A small protein that is to grip a surface of strands, helices and loops faces a chemical trade-off. Exposed backbone groups and polar side chains already hydrogen-bond with water, so a binder that covers them must supply partners of its own, while also fitting closely against the nonpolar patches between them. The target here was an SCP domain-containing protein from Acalyptratae, and the binder was a 75-residue minibinder. All structures were computed, and every effect on binding was a computer's estimate rather than a measurement.

Target sequence: MSVEQFEQEVLKAHNTYRAKHGAPSLSLSPKLNQLASEWAQYLLSINRLEHRQNSGYGENIYMASGGNLEGTDAVRSWYEEIRYYNWNNPSFQGNTGHFTQLVWKSSTELGVGFAKRGNTIYVVCNYNPPGNYNNMFRENVDPPRQ

Starting binder: QIIEFADPQDNPSPYAPILVVVTDDDGDRYIGFVEFPKDKNDVEKIITLETEDGKELEVLVRKDEEGRLSVTVLN

This is the structural model for those sequences.
């Protein structure tokens, strides 16, 4: 799979989930793709998860081993945090932060990066504007549509 | 089996709940979270992962001295 195909599949997965939540579609940013790619390569080189510091963008990170996983697997796993989201008290939760960034209505741009070695993959997504601002969850994270 | 981890973006908590997914050879996906202190390595914790329909899997999650995560299925 080419880098461009990987980016498009991750974008499509985001926009499928976002549509379920009434969030506008994201568009890819070449600048954010490069940023995400640089970070994914760094994470692979150190073989651990670590968020980029002080970028000014939202960020979801992921790693997998033991199979032939792709970027859509990362998006699926981020989205599955939805089962833990407290719809009665919309707020930041450490165990739903990937989900809420994924469906954050006000984010408009997506960057996608990945790095592979053997059966290990790191995936990084960056978001602009960033999501997960305190006191903005009610207006940015809608429940899924029927 | 396939092992997945995802680390949340920075938050004010001293703990970082890390998403853990184990997919077994039958394709069942077991999901849960492990919480470790953000600034501490060489730690481990037993947690229970669940499928959407409530099947359970006990796992040992380790964060080594370098911060590398790993999973051992216990049964």
């Amino acid at each position: 799979m080419s880098v461009e195909q990987f980016e498009q599949e991750v974008l499509k997965a985001h926009n499928t989930y976002r549509a379920k939540h009434g969030a506008p579609s994201l568009s890819l940013s070449p600048k954010l793709n490069q940023l995400a790619s640089e970070w994914a390569q760094y994470l692979l080189s150190i073989n651990r998860l670590e968020h980029r510091q002080n970028s000014g963008y939202g960020e979801n990170i992921y790693m997998a081993s033991g199979g032939n996983l792709e970027g859509t697997d990362a998006v699926r796993s981020w989205y599955e945090e939805i089962r833990y989201y407290n719809w009665n008290n919309p707020s930041f939760q450490g165990n739903t932060g990937h989900f809420t960034q994924l469906v954050w209505k006000s984010s408009t741009e997506l960057g996608v990066g990945f790095a592979k070695r053997g059966n290990t993959i790191y995936v990084v997504c960056n978001y602009n504007p960033p999501g997960n601002y305190n006191n903005m969850f009610r207006e940015n994270v809608d429940p899924p549509r029927q | 089996q396939i092992i997945e981890f995802a680390d949340p973006q920075d938050n004010p908590s001293p703990y970082a709940p890390i998403l853990v997914v184990v997919t077994d050879d039958d394709g069942d996906r077991y999901i849960g979270f492990v919480e470790f202190p953000k600034d501490k390595n060489d730690v481990e914790k037993i947690i229970t992962l669940e499928t959407e329909d409530g099947k359970e899997l006990e796992v040992l999650v380790r964060k080594d001295e370098e911060g590398r995560l790993s999973v051992t299925v216990l049964n």

In the starting model, the binder's first strand paired with the target strand carrying M63 and S65. The following binder loop ran past target H51 and H98, and the binder's second and third strands faced the target helix bearing S77, E80 and Y84. Each step altered the running best, initially this design, and was compared with it.

## Step 1: G32->A and F33->Y

With G32->A and F33->Y together in the binder's third strand, the modelled interface deteriorated sharply. Binder F33 had rested against target Y84 and N95, while G32 had no lasting contact with the target. The variant could not be placed reliably, so its contacts were unknown. Either the added methyl or the added hydroxyl may have been hard to accommodate, but the pair could not be separated. Both were dropped.

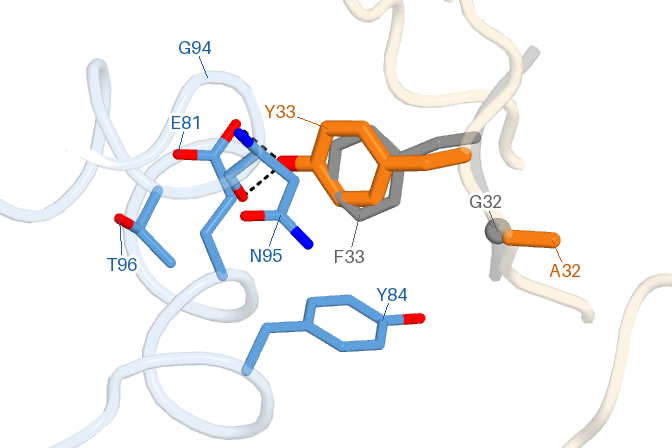
Binder changes G32->A and F33->Y near target E81, Y84 and N95, with old side chains gray, new ones orange and target residues blue. Throughout, dashed lines are the polar contacts of just the one model drawn; the description keeps to bonds found in a majority of the models.

## Step 2: F33->L

The change F33->L alone was predicted to destabilize the complex greatly. Leucine still touched target Y84 and N95, although binder Q9 lost its hydrogen bond to the backbone of target E59. A broad, flat ring may cover this patch better than a branched chain, a difference that a shared set of neighbours would not reveal. Phenylalanine stayed.

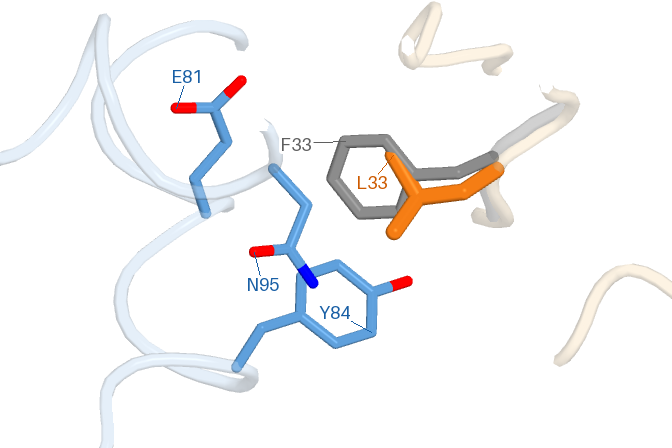
Binder F33->L beside target E81, Y84 and N95.

## Step 3: F5->I

After F5->I in the first strand, the binder was far less likely to bind, by the model. Like phenylalanine, isoleucine lay against target M63 and hydrogen-bonded with it backbone to backbone, and it also reached target L49. These contacts did not explain the decline, though aromatic rings often pair well with methionine. The change was discarded.

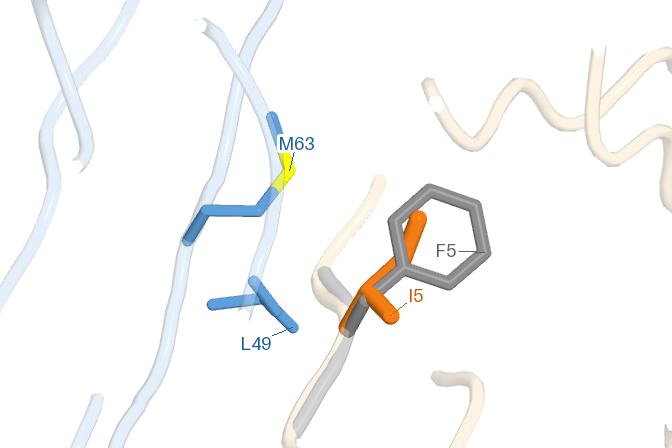
Binder F5->I with target L49 and M63.

## Step 4: E4->R

The predicted effect of E4->R, also in the first strand, was strongly negative. Binder E4 had hydrogen-bonded to target Y62 and S77 while lying against Y62, A64 and L69. The variant had no dependable placement on the target. Glutamate accepts hydrogen bonds from hydroxyls, whereas arginine is a longer, positive donor and probably could not fill that role. E4 was retained.

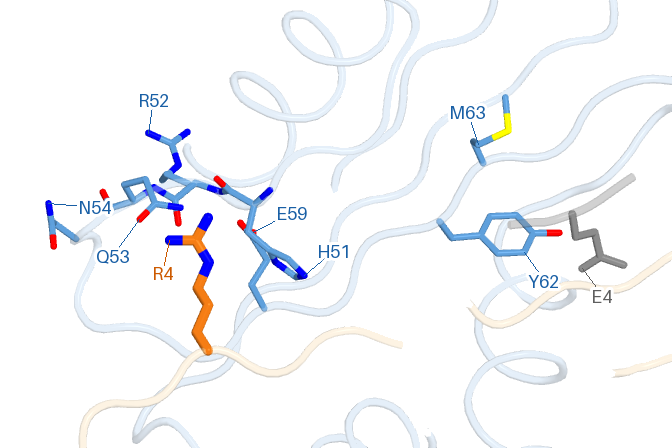
Binder E4->R, with the variant laid onto the earlier design's pose, near target H51, E59, Y62 and M63.

## Step 5: E4->S and E66->L

Combining E4->S with the loop change E66->L was predicted to be harmful. Serine touched only target Y62, without the glutamate's hydrogen bonds, and binder I2, D7 and P8 also lost contacts. Binder L66 formed a backbone hydrogen bond to target R48, which E66 had merely grazed. Serine was plausibly too short to bridge the target's hydroxyls, although neither change was isolated. Neither was kept.

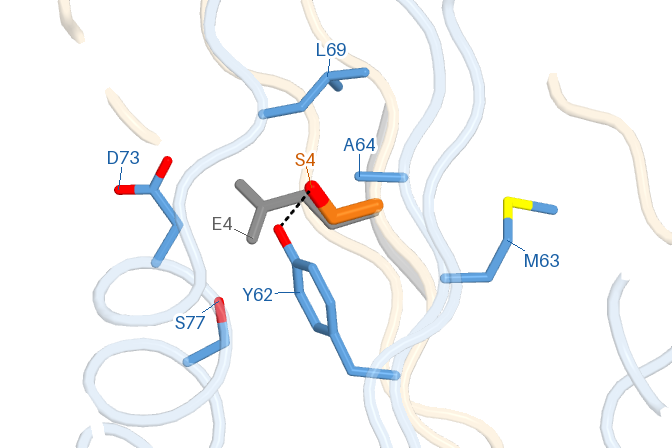
Binder E4->S among target Y62, A64, L69 and S77.

## Step 6: E50->P

With E50->P in the binder's fourth strand, the modelled interface improved. Neither residue made a persistent contact with the target, so contacts offered no explanation. Proline restricts the backbone and here removed a negative charge, and either might have acted indirectly. This variant became the running best.

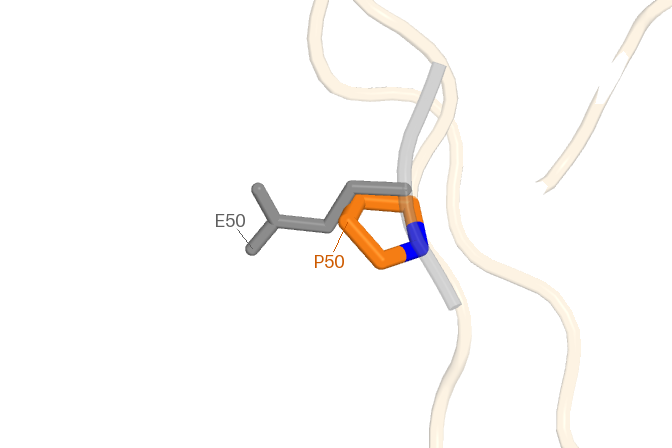
Binder E50->P, with no target residue close enough to be drawn.

## Step 7: I2->H

The change I2->H, near the start of the first strand, left the binder less likely to bind, by the model. Isoleucine had leaned on target L69, whereas histidine lay against target A64 and D73. Giving up a hydrophobic pairing for a more polar ring may have accounted for the cost. I2 remained.

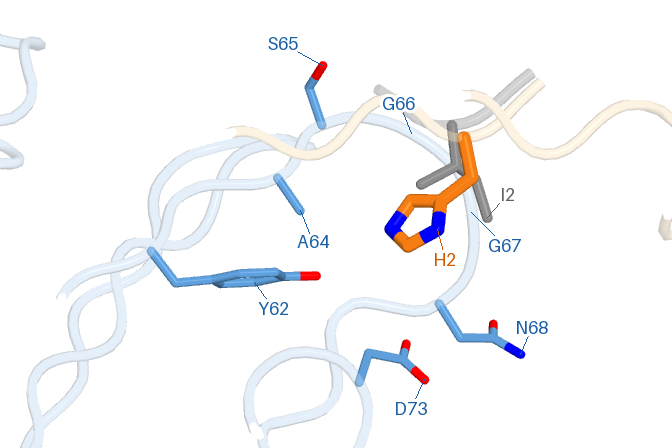
Binder I2->H near target A64, G67 and D73.

## Step 8: E4->Q and E66->R

Together, E4->Q and E66->R were predicted to be very harmful. The binder shifted on the target. Its Q4 left target Y62 and S77 for L49 and I61, with a backbone hydrogen bond to H98, while its R66, like E66, only brushed target R48. Binder F5 and L19 found new contacts, but I3 and F5 lost their strand pairing with target S65 and M63.

Glutamine resembles glutamate in size, so the carboxylate may have helped hold the strand in register, though a contribution from R66 could not be excluded. Both changes were set aside.

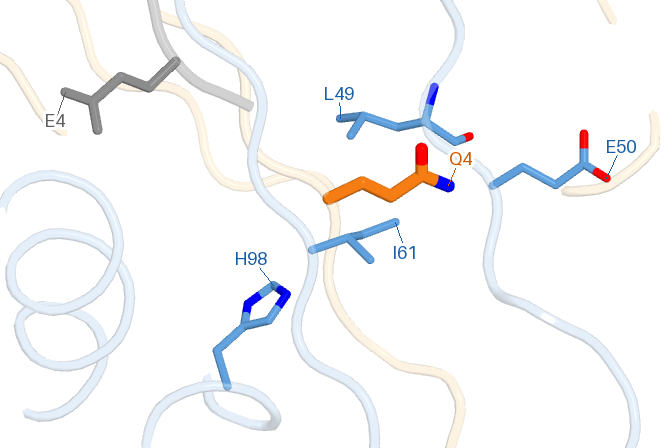
Binder E4->Q, with the old binder laid onto the new pose, near target L49, I61 and H98.

## Step 9: P8->Q

The change P8->Q, in the loop after the first strand, was predicted to stabilize the complex. Glutamine preserved proline's backbone hydrogen bond to target H51. It added hydrogen bonds to target E81 and H98 and to the backbone of G97 and H98, while nestling against G94, G97 and H98. Binder D7 gained a hydrogen bond to target H51, and binder F33 lost contact with target E81.

An amide on a flexible arm can both donate and accept hydrogen bonds, which probably suited this polar recess. Q8 joined P50 in the running best.

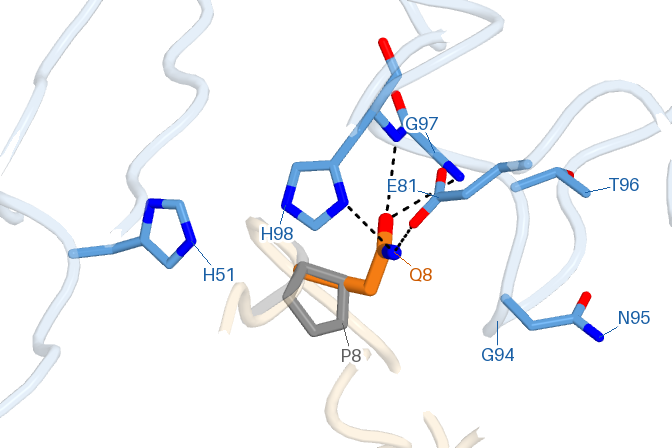
Binder P8->Q among target H51, E81, G94, G97 and H98.

## Step 10: L19->A

For L19->A in the second strand, the predicted effect was large and negative. Leucine had sat against target S77, but alanine only skimmed target E81. Binder Q8 gained contact with target F92 yet lost its hydrogen bond to E81, and binder E4 and D7 lost contacts too. Removing the bulk probably left a gap and unsettled the surrounding side chains. Leucine was kept.

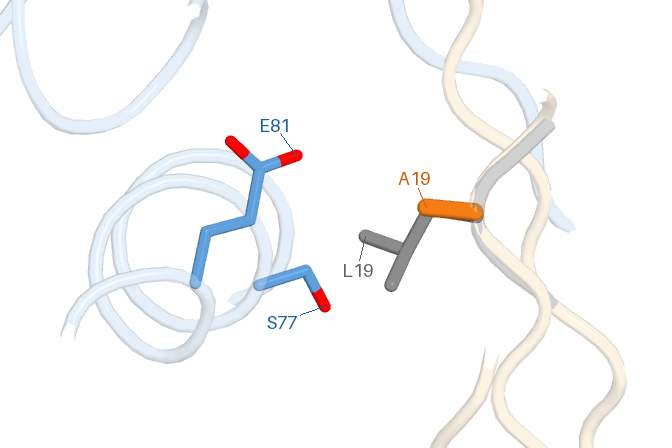
Binder L19->A beside target S77 and E81.

## Step 11: Q9->L

The loop change Q9->L was predicted to destabilize the complex. Glutamine had touched target H51, G58 and E59 and hydrogen-bonded to H51 and to the backbone of Y57 and E59. Leucine retained only the nonbonded contact with H51, although binder F33 regained target E81. A hydrocarbon side chain cannot satisfy backbone polar groups, the likely reason for the loss. The running best was unchanged.

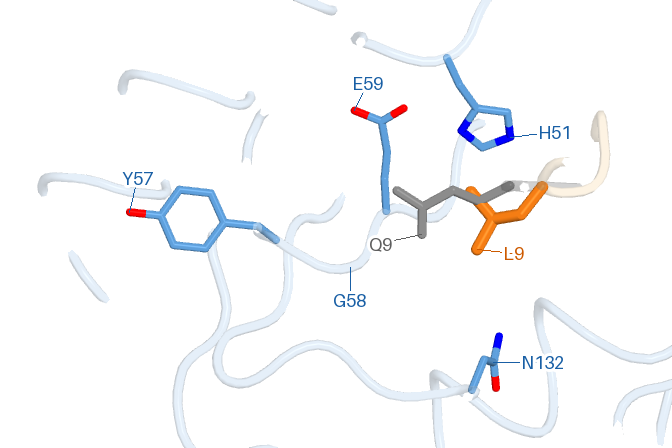
Binder Q9->L near target H51, Y57, G58 and E59.

## Step 12: P17->N and I31->M

With P17->N in the second strand and I31->M in the third, the binder was more likely to bind, by the model. Proline had touched target G94 and N95, whereas asparagine stayed against G94 and hydrogen-bonded to its backbone. Isoleucine had scarcely reached target E80, R83 and Y84, whereas methionine settled against E80 and E81. Binder F33 gained contact with target E81, while binder D7 lost its added bond to target H51 and its contact with I61.

The new polar partner, the longer flexible side chain or both could have been responsible. The two changes entered the running best together.

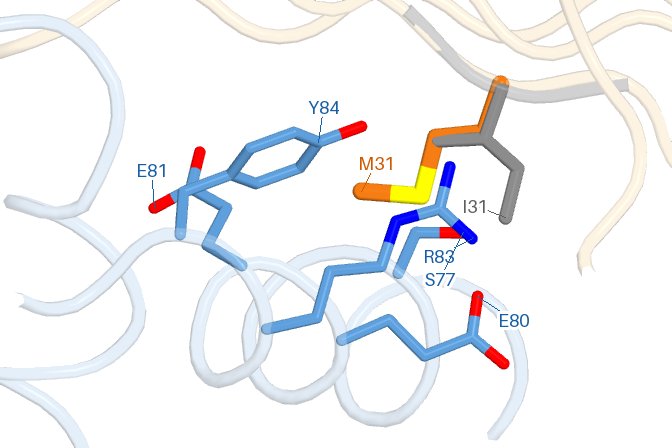
Binder I31->M beside target E80, E81, R83 and Y84.

## Step 13: D7->S

The loop change D7->S was predicted to be harmless, with no clear gain. Serine lost aspartate's contact with target L49 but maintained the hydrogen bonds to target H51 and H98. These came from the binder's backbone, which probably explained why the side chain mattered little. The running best kept D7.

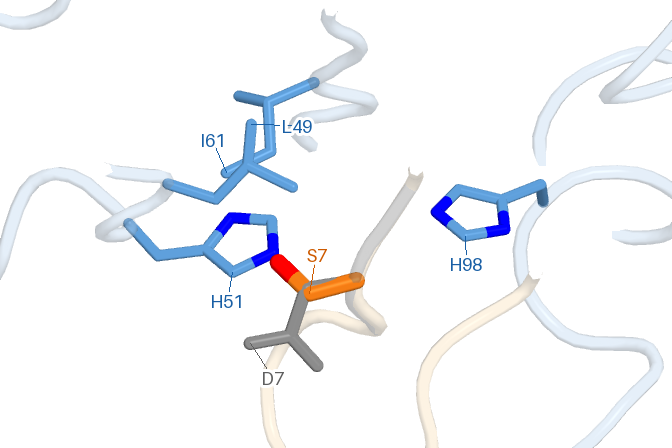
Binder D7->S with target L49, H51, I61 and H98.

## Step 14: L19->Y

The modelled interface deteriorated markedly with L19->Y. Tyrosine kept leucine's contact with target S77 and added a hydrogen bond to target E80, but binder M31 lost contact with target E81. Since alanine had also fared badly, the space seemed to suit an intermediate size, with the ring perhaps crowding its neighbours. Tyrosine was not adopted.

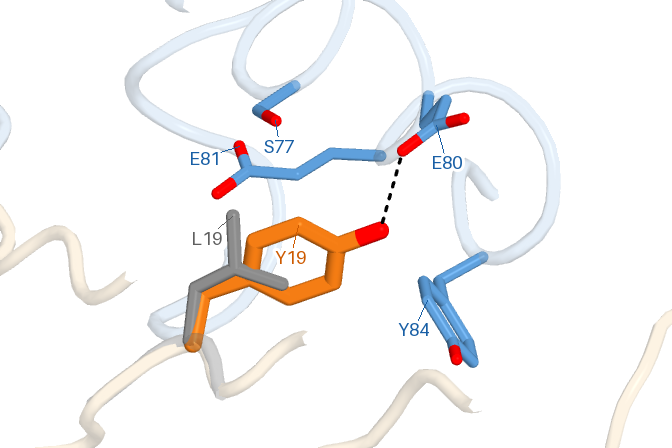
Binder L19->Y near target S77, E80, E81 and Y84.

## Step 15: Q8->T and N11->W

The predicted effect of the paired loop changes Q8->T and N11->W was roughly neutral. Threonine gave up glutamine's hydrogen-bond network, instead touching target F92 and G97 and bonding to the backbone of G94. Tryptophan extended asparagine's contact with target F92 to Q93 and G94. Its larger surface may have offset a loss at position 8, but neither change was tested alone. The running best stood.

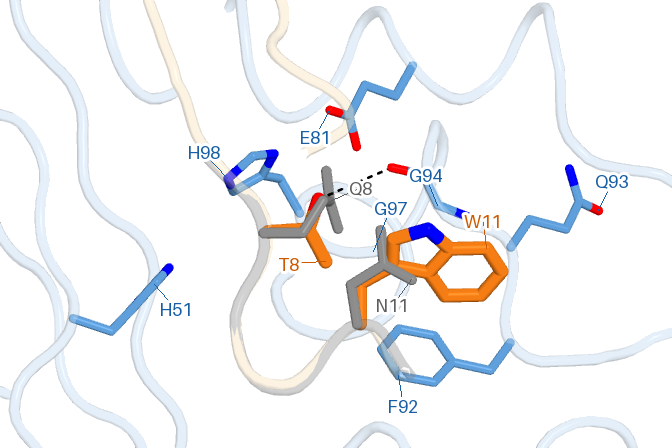
Binder Q8->T and N11->W near target F92, Q93, G94, G97 and H98.

## Step 16: L19->S

The change L19->S was predicted to be harmful. Serine traded leucine's contact with target S77 for a hydrogen bond to target E81. Binder D7 and N17 gained contacts with target I61 and N95, respectively, while binder P12 lost target F92. As with tyrosine, a new hydrogen bond apparently could not make up for leucine's fit, and L19 stayed.

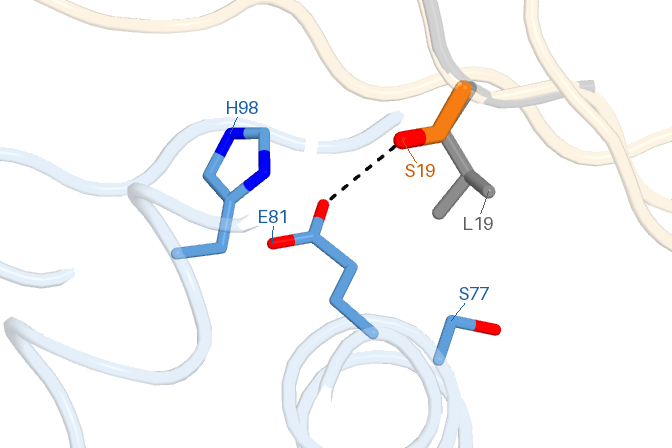
Binder L19->S with target S77, E81 and H98.

## Step 17: D7->T and N11->A

After the loop changes D7->T and N11->A, the binder was about as likely to bind as before, by the model. Threonine held the backbone hydrogen bonds to target H51 and H98 and touched I61 instead of L49. Alanine still met target F92, and binder E66 gained a backbone hydrogen bond to target R48. Both positions appeared tolerant, but the changes were not carried forward.

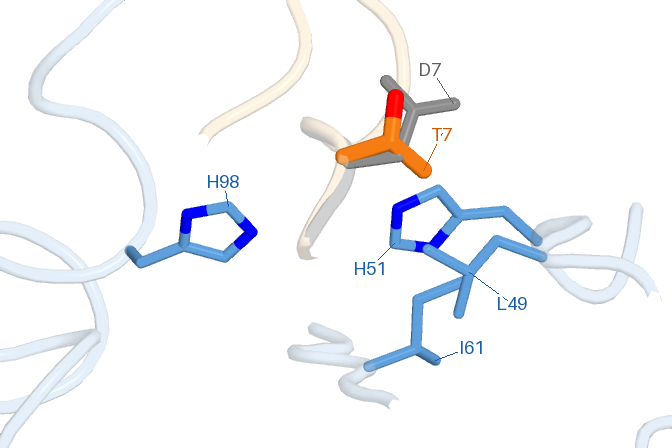
Binder D7->T near target L49, H51, I61 and H98.

## The resulting design

The overall best came from step 12 and carried E50->P, P8->Q, P17->N and I31->M. Its interface was modelled with confidence, and it was predicted to be far more likely to bind than the starting design.

Best binder: QIIEFADQQDNPSPYANILVVVTDDDGDRYMGFVEFPKDKNDVEKIITLPTEDGKELEVLVRKDEEGRLSVTVLN

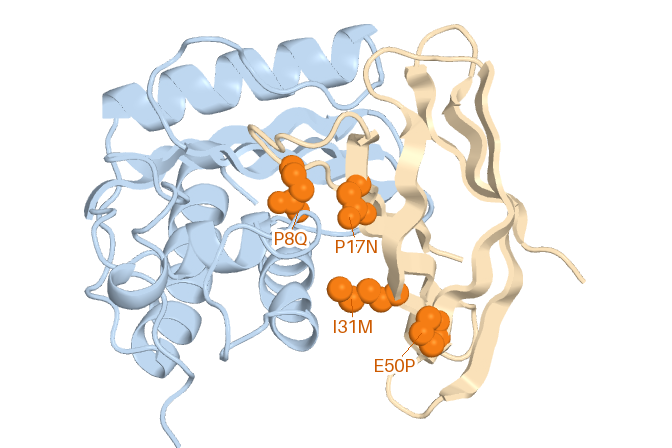
The whole final complex, with the target pale blue, the binder pale orange and the side chains that differ from the start as orange spheres.

## What this target asked of a binder

The predictions favored a first strand paired with target M63 and S65, carrying a hydrophobic residue at binder position 2, glutamate at 4 for target Y62 and S77, and phenylalanine at 5. Against the target helix, they favored leucine at binder position 19 and phenylalanine at 33. Glutamines at binder positions 8 and 9 suited the target's polar groups and exposed backbone, although threonine at 8 was tolerated alongside tryptophan at 11. Binder N17 and M31 were favored as a pair, and P50 for reasons the contacts did not show. Binder positions 7 and 11 accepted some variety.

The predictions argued against replacing the binder's glutamate at 4, exchanging its rings at 5 and 33 for branched chains, putting histidine at 2 or leucine at 9, and making position 19 much smaller or larger, even when that added a hydrogen bond.